# Nanobody substitutions against a DDE-type integrase/transposase/recombinase from Bacilli

Target sequence: KKFKPGYSLSDHINRKNLIQTEPTKKNKVWSTDITYIPTQQGRDYLSTIMDRYTKKVIAWDLGKRMTVELVQKTLNKAIKSQDYPEAVILHSDQGSQYTSLEYEELLKYYGMTHSFSR

Starting nanobody, numbered sequentially along the chain: QVQLQESGGGLVQPGGSLRLSCAASGSESRITFMGWYRQDPGKGRELVALIILGGSTIYAGSVKGRFTISRDNAKNTVYLEMSSLKPEDTAVYYCNAIRKTGFLDQKFFWGQGTQVTVSS

The predicted pose of the binder on its target:
């Protein structure tokens, strides 16, 4: 049986691409993505956050699984490395780790807005 | 298709240095990551170093501070400068390239490997 209807109804409605033009200074728009990396045991997952103005990766982390914790850790590192900037837009794909309530709560805590690619 | 050719391996004494090169040819568009892995016989490949489009680098803990990865985009070549080499660095070293075309949509390309032997 399906889980409660409220989860499925709210997950889809507000996921928009908010990036109309490229940013004109650092710490305005960050992109995040996951890349899998081959290893002896199969693969690891590399989580990255990149500043769309500077084109530099400002934080990364490796994990054995593609989890919310991995992407939260990467976000925390990025925020700290940039000395807690305000009003950053985070752009991601719609993978479940980025659409989770835990990740959205962390973005809200940092005052960030979430932009999604299709 | 991307073709990768490694060179620069060889025999070196402990404490010595080597420079590995990896020349890329073929269709290289959207190569997002290039890097080096190494492999002991009978074991899987382990990541040594990775360079990301834009210049950011990642190193395995066992080589950080001793190895430096760099990329020459004009020559489509990635390098691994290895210094303070130890017997445990002995392995076949493989160049790797990753093409990303979407979320979790990626292909891997591997060279044929170059042997590095560090022995007293």
């Amino acid at each position: 049986k399906k889980f409660k209807p409220g989860y499925s109804l709210s997950d889809h409605i507000n996921r928009k691409n908010l990036i109309q033009t490229e940013p004109t200074k650092k710490n305005k728009v960050w992109s995040t993505d996951i890349t899998y990396i081959p290893t002896q045991q199969g693969r690891d997952y590399l989580s990255t956050i990149m500043d769309r103005y500077t084109k530099k990766v400002i934080a990364w982390d490796l994990g054995k699984r593609m989890t919310v914790e991995l992407v939260q850790k990467t976000l925390n590192k990025a925020i700290k490395s940039q000395d807690y900037p305000e009003a950053v837009i985070l752009h991601s794909d719609q993978g479940s780790q980025y659409t989770s309530l835990e990740y959205e709560e962390l973005l809200k805590y940092y005052g960030m807005t979430h932009s999604f690619s299709r | 298709q991307v073709q990768l050719q490694e060179s620069g391996g060889g025999l070196v004494q402990p404490g010595g240095s080597l420079r590995l090169s990896c020349a890329a040819s073929g269709s290289e568009s959207r190569i997002t990551f290039m890097g080096w892995y190494r492999q002991d016989p009978g074991k899987g490949r382990e990541l040594v170093a990775l360079i990301i489009l834009g210049g950011s680098t990642i190193y395995a803990g066992s080589v950080k501070g001793r190895f430096t990865i760099s990329r020459d985009n004009a020559k489509n070549t990635v390098y691994l400068e290895m210094s303070s080499l130890k017997p445990e660095d002995t392995a076949v070293y493989y160049c790797n390239a990753i093409r990303k075309t979407g979320f979790l949509d990626q292909k891997f390309f591997w060279g044929q490997g170059t042997q590095v032997t560090v022995s007293s």

All structures were modelled, and each change in binding reflects a computed assessment of the variant's interface rather than a measurement.

## I98L and F103V

This pair of CDR3 substitutions was expected to reduce affinity, leaving the starting nanobody as the template. In that template, binder I98 rested against target T35, and the ring of binder F103 lay against target D93, G95 and Y98. The variant could not be placed reliably on the target, so neither its new contacts nor the substitution responsible could be identified.

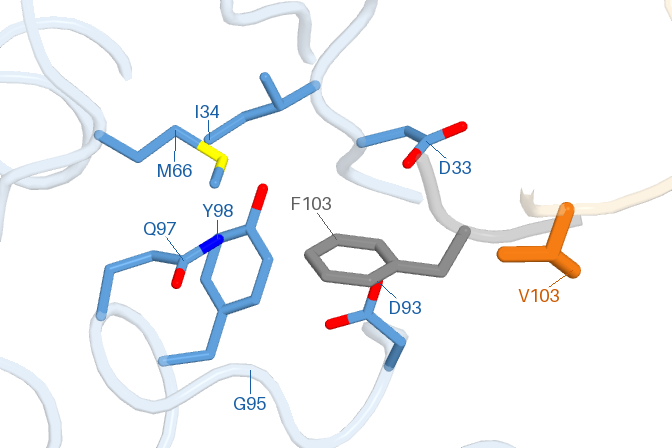
F103V near target D93, G95 and Y98, with the old side chain in gray, the new one in orange and target residues in blue. Throughout, dashed lines are the polar contacts of just the one model drawn; the description keeps to bonds found in a majority of the models.

## K100S and Q106S

Computed binding went down with these CDR3 serines, and they were dropped. Binder K100 had formed a salt bridge with target D33, hydrogen-bonded to the I34 backbone and leaned on T35. Binder Q106 had contacted target Y36 and hydrogen-bonded to its backbone. The variant's placement was uncertain, but a short, uncharged serine would probably be unable to reproduce either set of interactions.

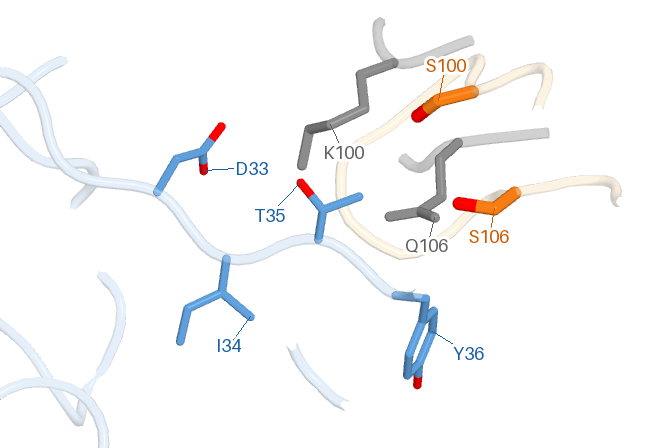
K100S and Q106S beside target D33, I34, T35 and Y36.

## T57Y, I58F, I98H and F103T

Predicted affinity fell sharply for this variant, which was discarded. In CDR2, binder T57 had grazed target W60, while I58 sat against target L46 and W60. Both became bulky aromatics, and the hydrophobic CDR3 residues I98 and F103 became more polar. Crowding or lost nonpolar contact could have contributed, but no dependable model of the complex emerged to distinguish them.

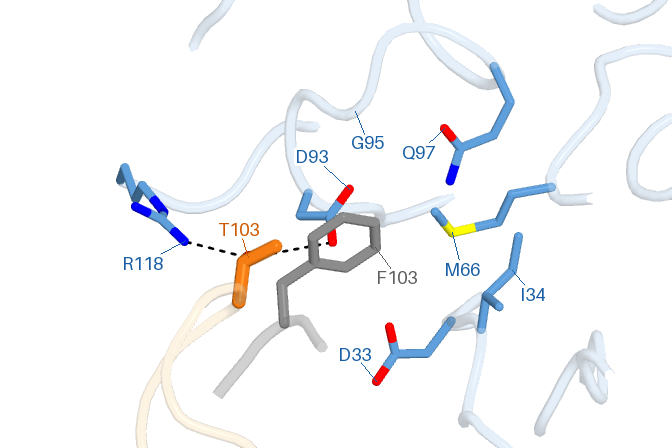
F103T with target I34, D93, G95 and neighboring residues.

## S56T and F103L

These substitutions left computed binding about level, and the template stayed. In CDR2, T56 touched target V57 as serine had. Binder L103 only brushed target D93, giving up the ring's contacts with G95 and Y98, and neighboring L104 came away from target I34 and M66. The tip of CDR3 therefore seemed able to lose contacts at little net cost.

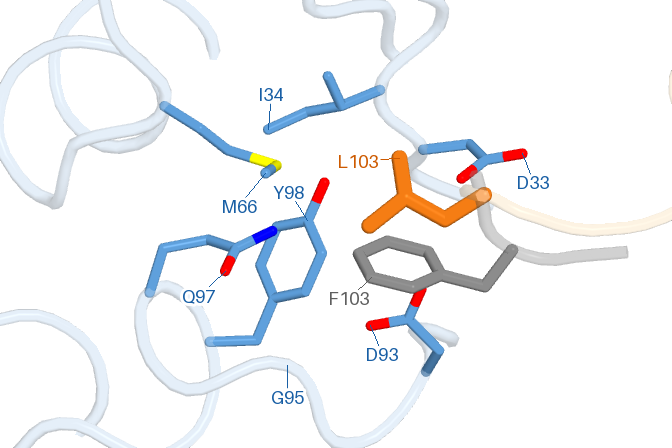
F103L near target D93, G95 and Y98.

## I52Y, T57V, F103V and L104M

Predicted affinity again hardly moved, and the variant was not adopted. The binder shifted on the target. In CDR2, Y52 added target M50 to the V57 contact that isoleucine had made, while binder V57 made no lasting contact. Binder V103 retained only target D93, and M104 lost hold of target I34 and M66. Elsewhere, binder Q39 gained a hydrogen bond to target Q40, but binder F33 and K100 left target T35. Gains and losses may have balanced.

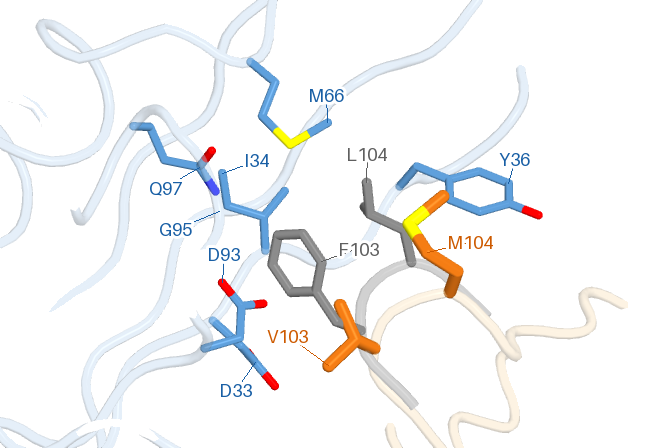
F103V and L104M near target I34, M66 and D93.

## E28T and S56L

Together, these substitutions were predicted to boost binding, and the variant became the template. Position 28 in CDR1 had no persistent target contact with either residue. Binder L56 kept serine's contact with target V57 and also reached W60, while framework Y37 gained a hydrogen bond to the backbone of target P38. Covering more hydrophobic surface with leucine was a plausible explanation, though S56L was not tested alone.

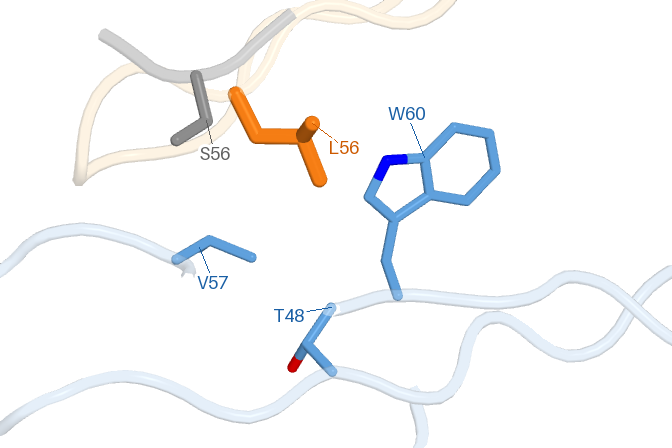
S56L beside target T48, V57 and W60.

## L50Y and K100F

A steep drop in computed binding ruled this pair out. Binder L50 in CDR2 had lightly touched target I37 and L46, where a tyrosine might have been too large. Phenylalanine at binder position 100 could supply neither the charge for target D33 nor the hydrogen bond to the I34 backbone. Both explanations remained tentative because the variant had no reliable placement.

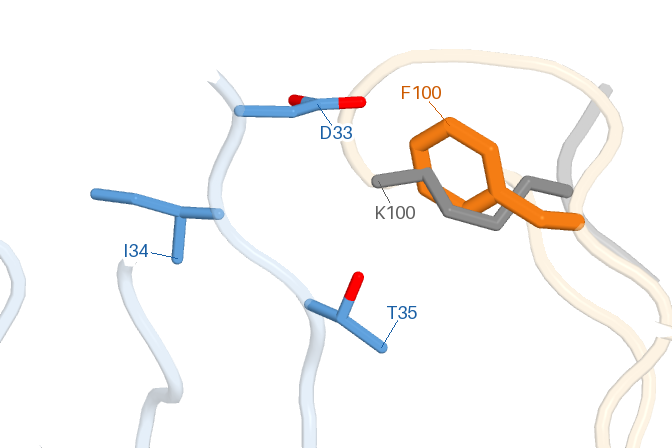
K100F beside target D33, I34 and T35.

## K100F and F108A

This combination was expected to reduce affinity greatly, and the template was retained. Along with the lysine that paired with target D33, it removed the CDR3 ring of F108, which had lain against target Y36 and P38. How the variant would sit was unresolved. The recurrence of K100F cast suspicion on the lost salt bridge without isolating it.

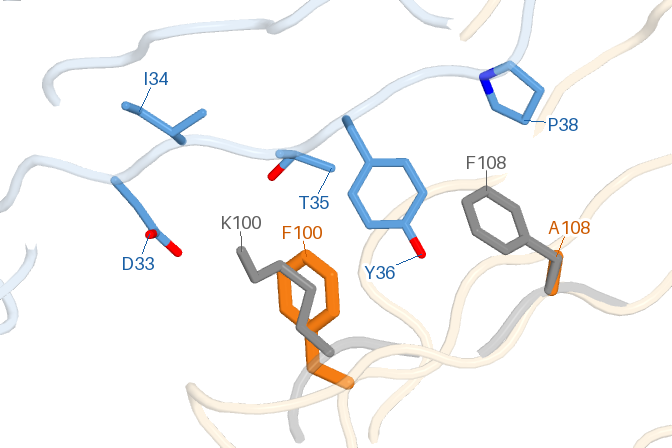
K100F and F108A near target D33, Y36 and P38, with the variant laid onto the earlier design's pose.

## I52T and F108L

Predicted affinity fell, so neither substitution was kept. Binder I52 had only skimmed target L46 in this template, and threonine made no consistent contact. Binder L108 still met target P38 but no longer Y36, while binder K100 and Q106 both lost contact with target T35. The cost could have come from the more polar residue at 52, a loosening of CDR3, or both.

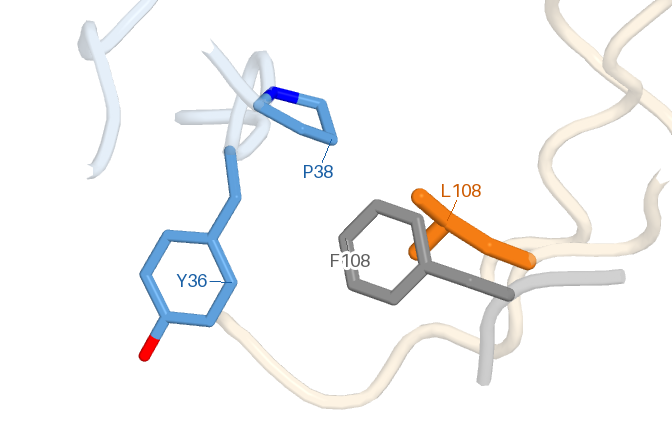
F108L beside target Y36 and P38.

## F33I, I52L, L53A and L56T

Computed binding went up substantially, making this variant the new template. In CDR1, I33 kept phenylalanine's contact with target T35 but not with L46. Binder L52 settled against target L46 and V57, where isoleucine had made only a glancing contact with L46.

Binder A53, replacing a leucine with no stable contact, formed a backbone-to-backbone hydrogen bond with target V57, and binder G54 did likewise with target K55. Binder T56 gave up target W60 but stayed against V57 and hydrogen-bonded to its backbone. This close pairing of CDR2 with the target loop probably outweighed the losses, which included the hydrogen bond from binder Y37 to target P38. No single substitution could be credited.

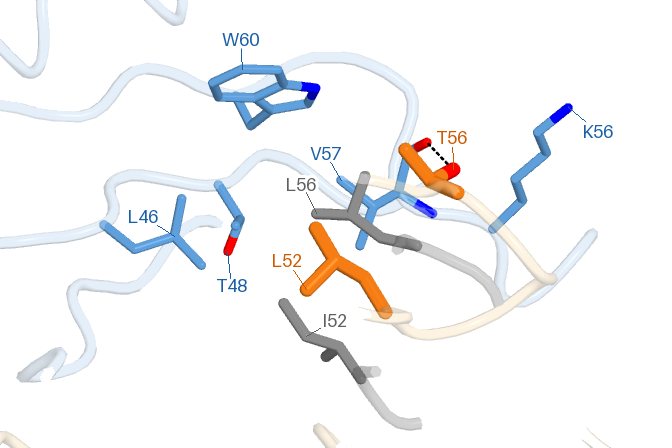
I52L and L56T near target L46, K56, V57 and W60.

## T56L and F108I

These substitutions were predicted to diminish binding severely and were rejected. Binder I108 touched target Y36 and P38 just as phenylalanine had. Leucine at binder position 56 regained target W60 but lost threonine's hydrogen bond to the V57 backbone. The backbone bonds of binder A53 and G54 also vanished, as did the contact of binder L52 with target V57.

The return of the bond from binder Y37 to target P38, and a firmer contact between binder L50 and target I37, did not compensate. Leucine had been part of a predicted gain over serine, but threonine appeared better suited to holding CDR2 against the target backbone.

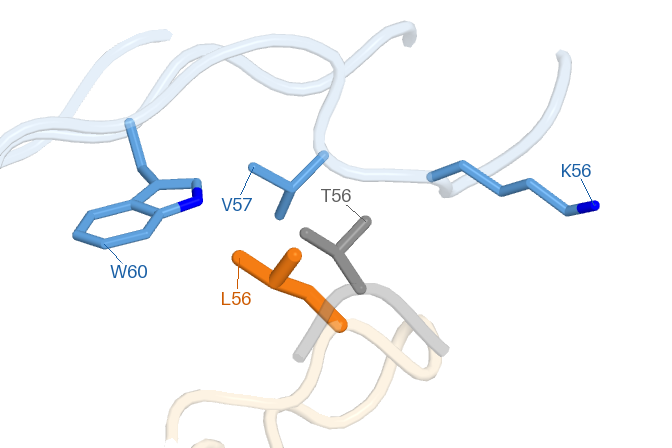
T56L beside target K56, V57 and W60.

## G55D and F108N

Predicted affinity rose with this pair, which was carried forward as the template. Binder position 55 in CDR2 had no sustained target contact as glycine or aspartate, and N108 merely grazed target P38, giving up the ring's contact with Y36. The one gain was a hydrogen bond from binder T56 to target K56. Aspartate may have steadied CDR2 or complemented the lysines in that target loop, but the substituted residues' own contacts did not explain the result.

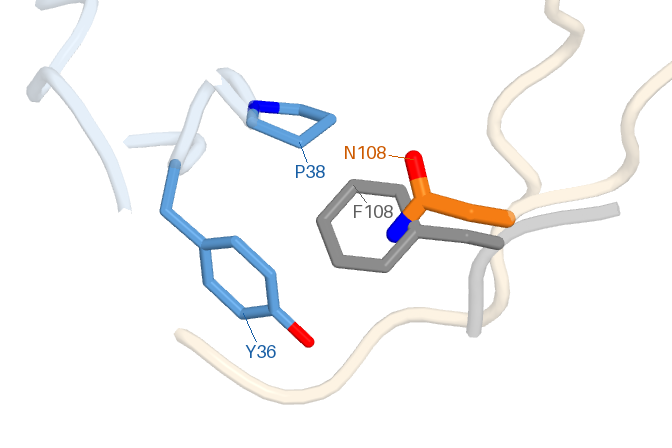
F108N beside target Y36 and P38.

## A53M and N108F

Computed binding was essentially unchanged, and the template stood. Binder M53 preserved the backbone bond to target V57 and added contacts with target M50 and K55. Binder F108 recovered its place against target Y36 and P38, while F103 lost target Y98. The extra contact brought no net benefit, suggesting that the ring at 108 was dispensable in this template.

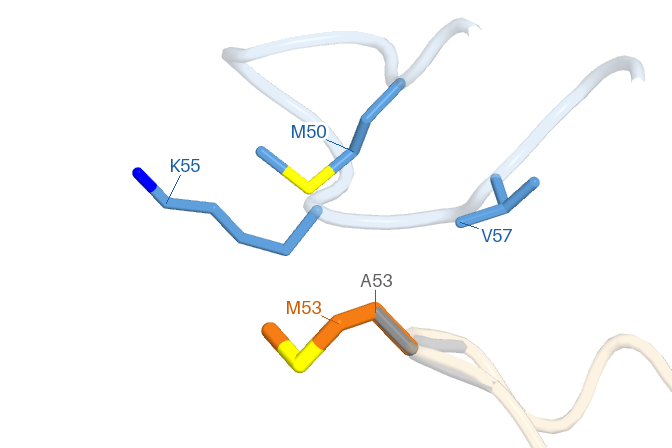
A53M near target M50, K55 and V57.

## I98L and K100F

This variant was expected to reduce affinity and was set aside. Binder L98 made only faint contacts with target T35, Y36 and I37, where isoleucine had sat firmly on T35. Binder F100 just brushed T35, with no salt bridge to target D33 or hydrogen bond to the I34 backbone. Framework E46 gained contact with target Q40, and binder F103 left target Y98. Losing lysine's polar interactions was a likely cause, although I98L could have contributed.

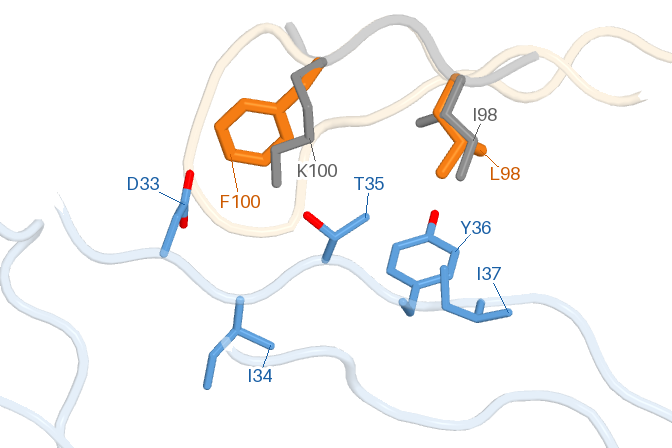
I98L and K100F along target D33 through I37.

## K107E and N108P

No appreciable change in affinity was predicted, so the template remained. Binder position 107 in CDR3 stayed clear of the target with either charge. Proline at 108 lost asparagine's light touch on target P38, and binder Y37 lost target I37. Both substituted positions appeared tolerant, consistent with their marginal part in this template's interface.

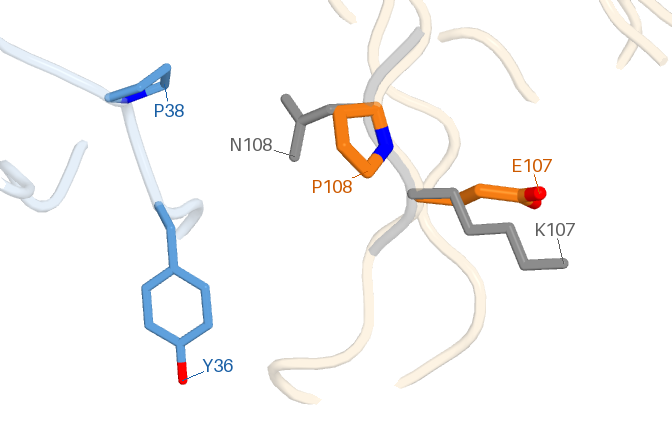
K107E and N108P near target Y36 and P38.

## A53D, G54K, F103I and Q106Y

Computed binding went down steeply, and these substitutions were abandoned. Binder D53 touched target K56 and still hydrogen-bonded to the V57 backbone, but no longer through its own backbone. Binder K54 lost glycine's by now slight contact with target K55 and K56, and binder T56 lost its bond to target K56.

In CDR3, I103 kept only target D93. Binder Y106 lay against target T35 and Y36, exchanging glutamine's bond to the Y36 backbone for bonds to target D33 and the I34 backbone. Binder K100 lost its own bond to I34, and E46 gained contact with target Q40. Tyrosine may thus have competed with K100 while the CDR2 pairing weakened.

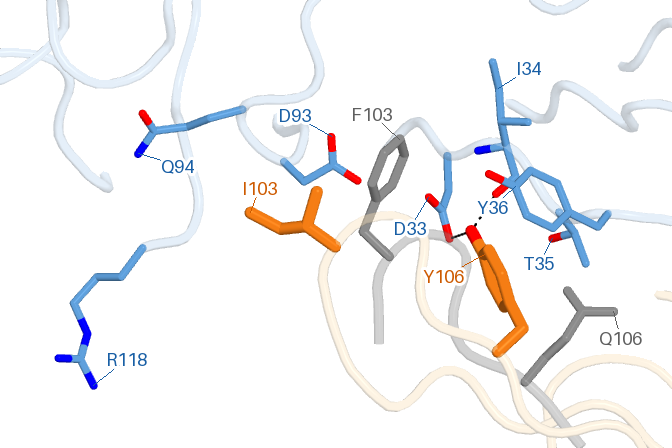
F103I and Q106Y near target D33, I34, Y36 and D93.

## I33L, A53L, I98Y and L104H

Predicted affinity fell, and the template was kept. Binder L33 maintained the contact with target T35, and L53 added target M50 while keeping the backbone bond to V57. Binder Y98 held T35 and reached target Y36, hydrogen-bonding to its backbone, but the more polar H104 lost leucine's contacts with target I34 and M66.

Binder Q106 gained a bond to the target I34 backbone, and framework G44 and E46 replaced R45 at target Q40. Binder Y37 and L52 lost target I37 and L46, respectively. These scattered hydrophobic losses may have added up, since losing the contacts at 104 had been tolerated earlier.

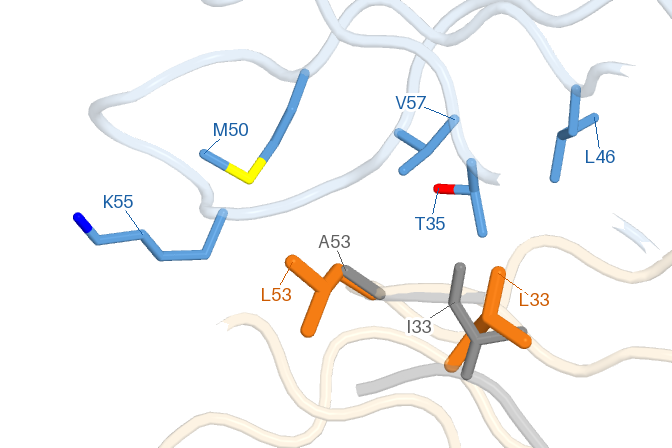
I33L and A53L near target T35, L46, M50 and V57.

## The final design and what the predictions favored

The best design was the template established by G55D and F108N. It differed from the start by E28T, F33I, I52L, L53A, G55D, S56T and F108N, had a confidently modelled interface, and was expected to enhance affinity greatly.

Final nanobody: QVQLQESGGGLVQPGGSLRLSCAASGSTSRITIMGWYRQDPGKGRELVALILAGDTTIYAGSVKGRFTISRDNAKNTVYLEMSSLKPEDTAVYYCNAIRKTGFLDQKNFWGQGTQVTVSS

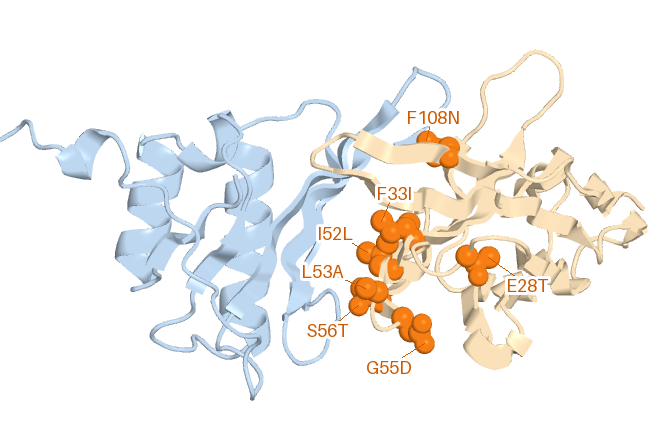
The whole final complex, with the target in pale blue, the binder in pale orange and side chains that differ from the start as orange spheres.

The predictions favored a CDR2 held close to the target's K55–V57 loop. Binder position 53 paired backbone to backbone with target V57, and alanine sufficed there. Position 56 was best served by a small, hydrogen-bonding threonine, while aliphatic L52 and I58 covered target L46, V57 and W60.

Along the target strand beginning at D33, the predictions favored a long, positive side chain at binder position 100 and glutamine at 106 to meet the exposed backbone. Every variant that replaced K100 had lower computed binding, although each carried another substitution. Hydrophobic binder residues completed the surface: I33 and I98 on target T35, and Y37, L50 and W110 around target I37 and P38. Binder R45 paired with the target Q40 backbone.

Binder F103 and L104 contacted the target but could be exchanged for other nonpolar residues at little predicted cost, and positions 107 and 108 were permissive in the final template. The changes to avoid were those that removed or competed with K100, or that disturbed the CDR2 backbone pairing, even when they added contacts elsewhere.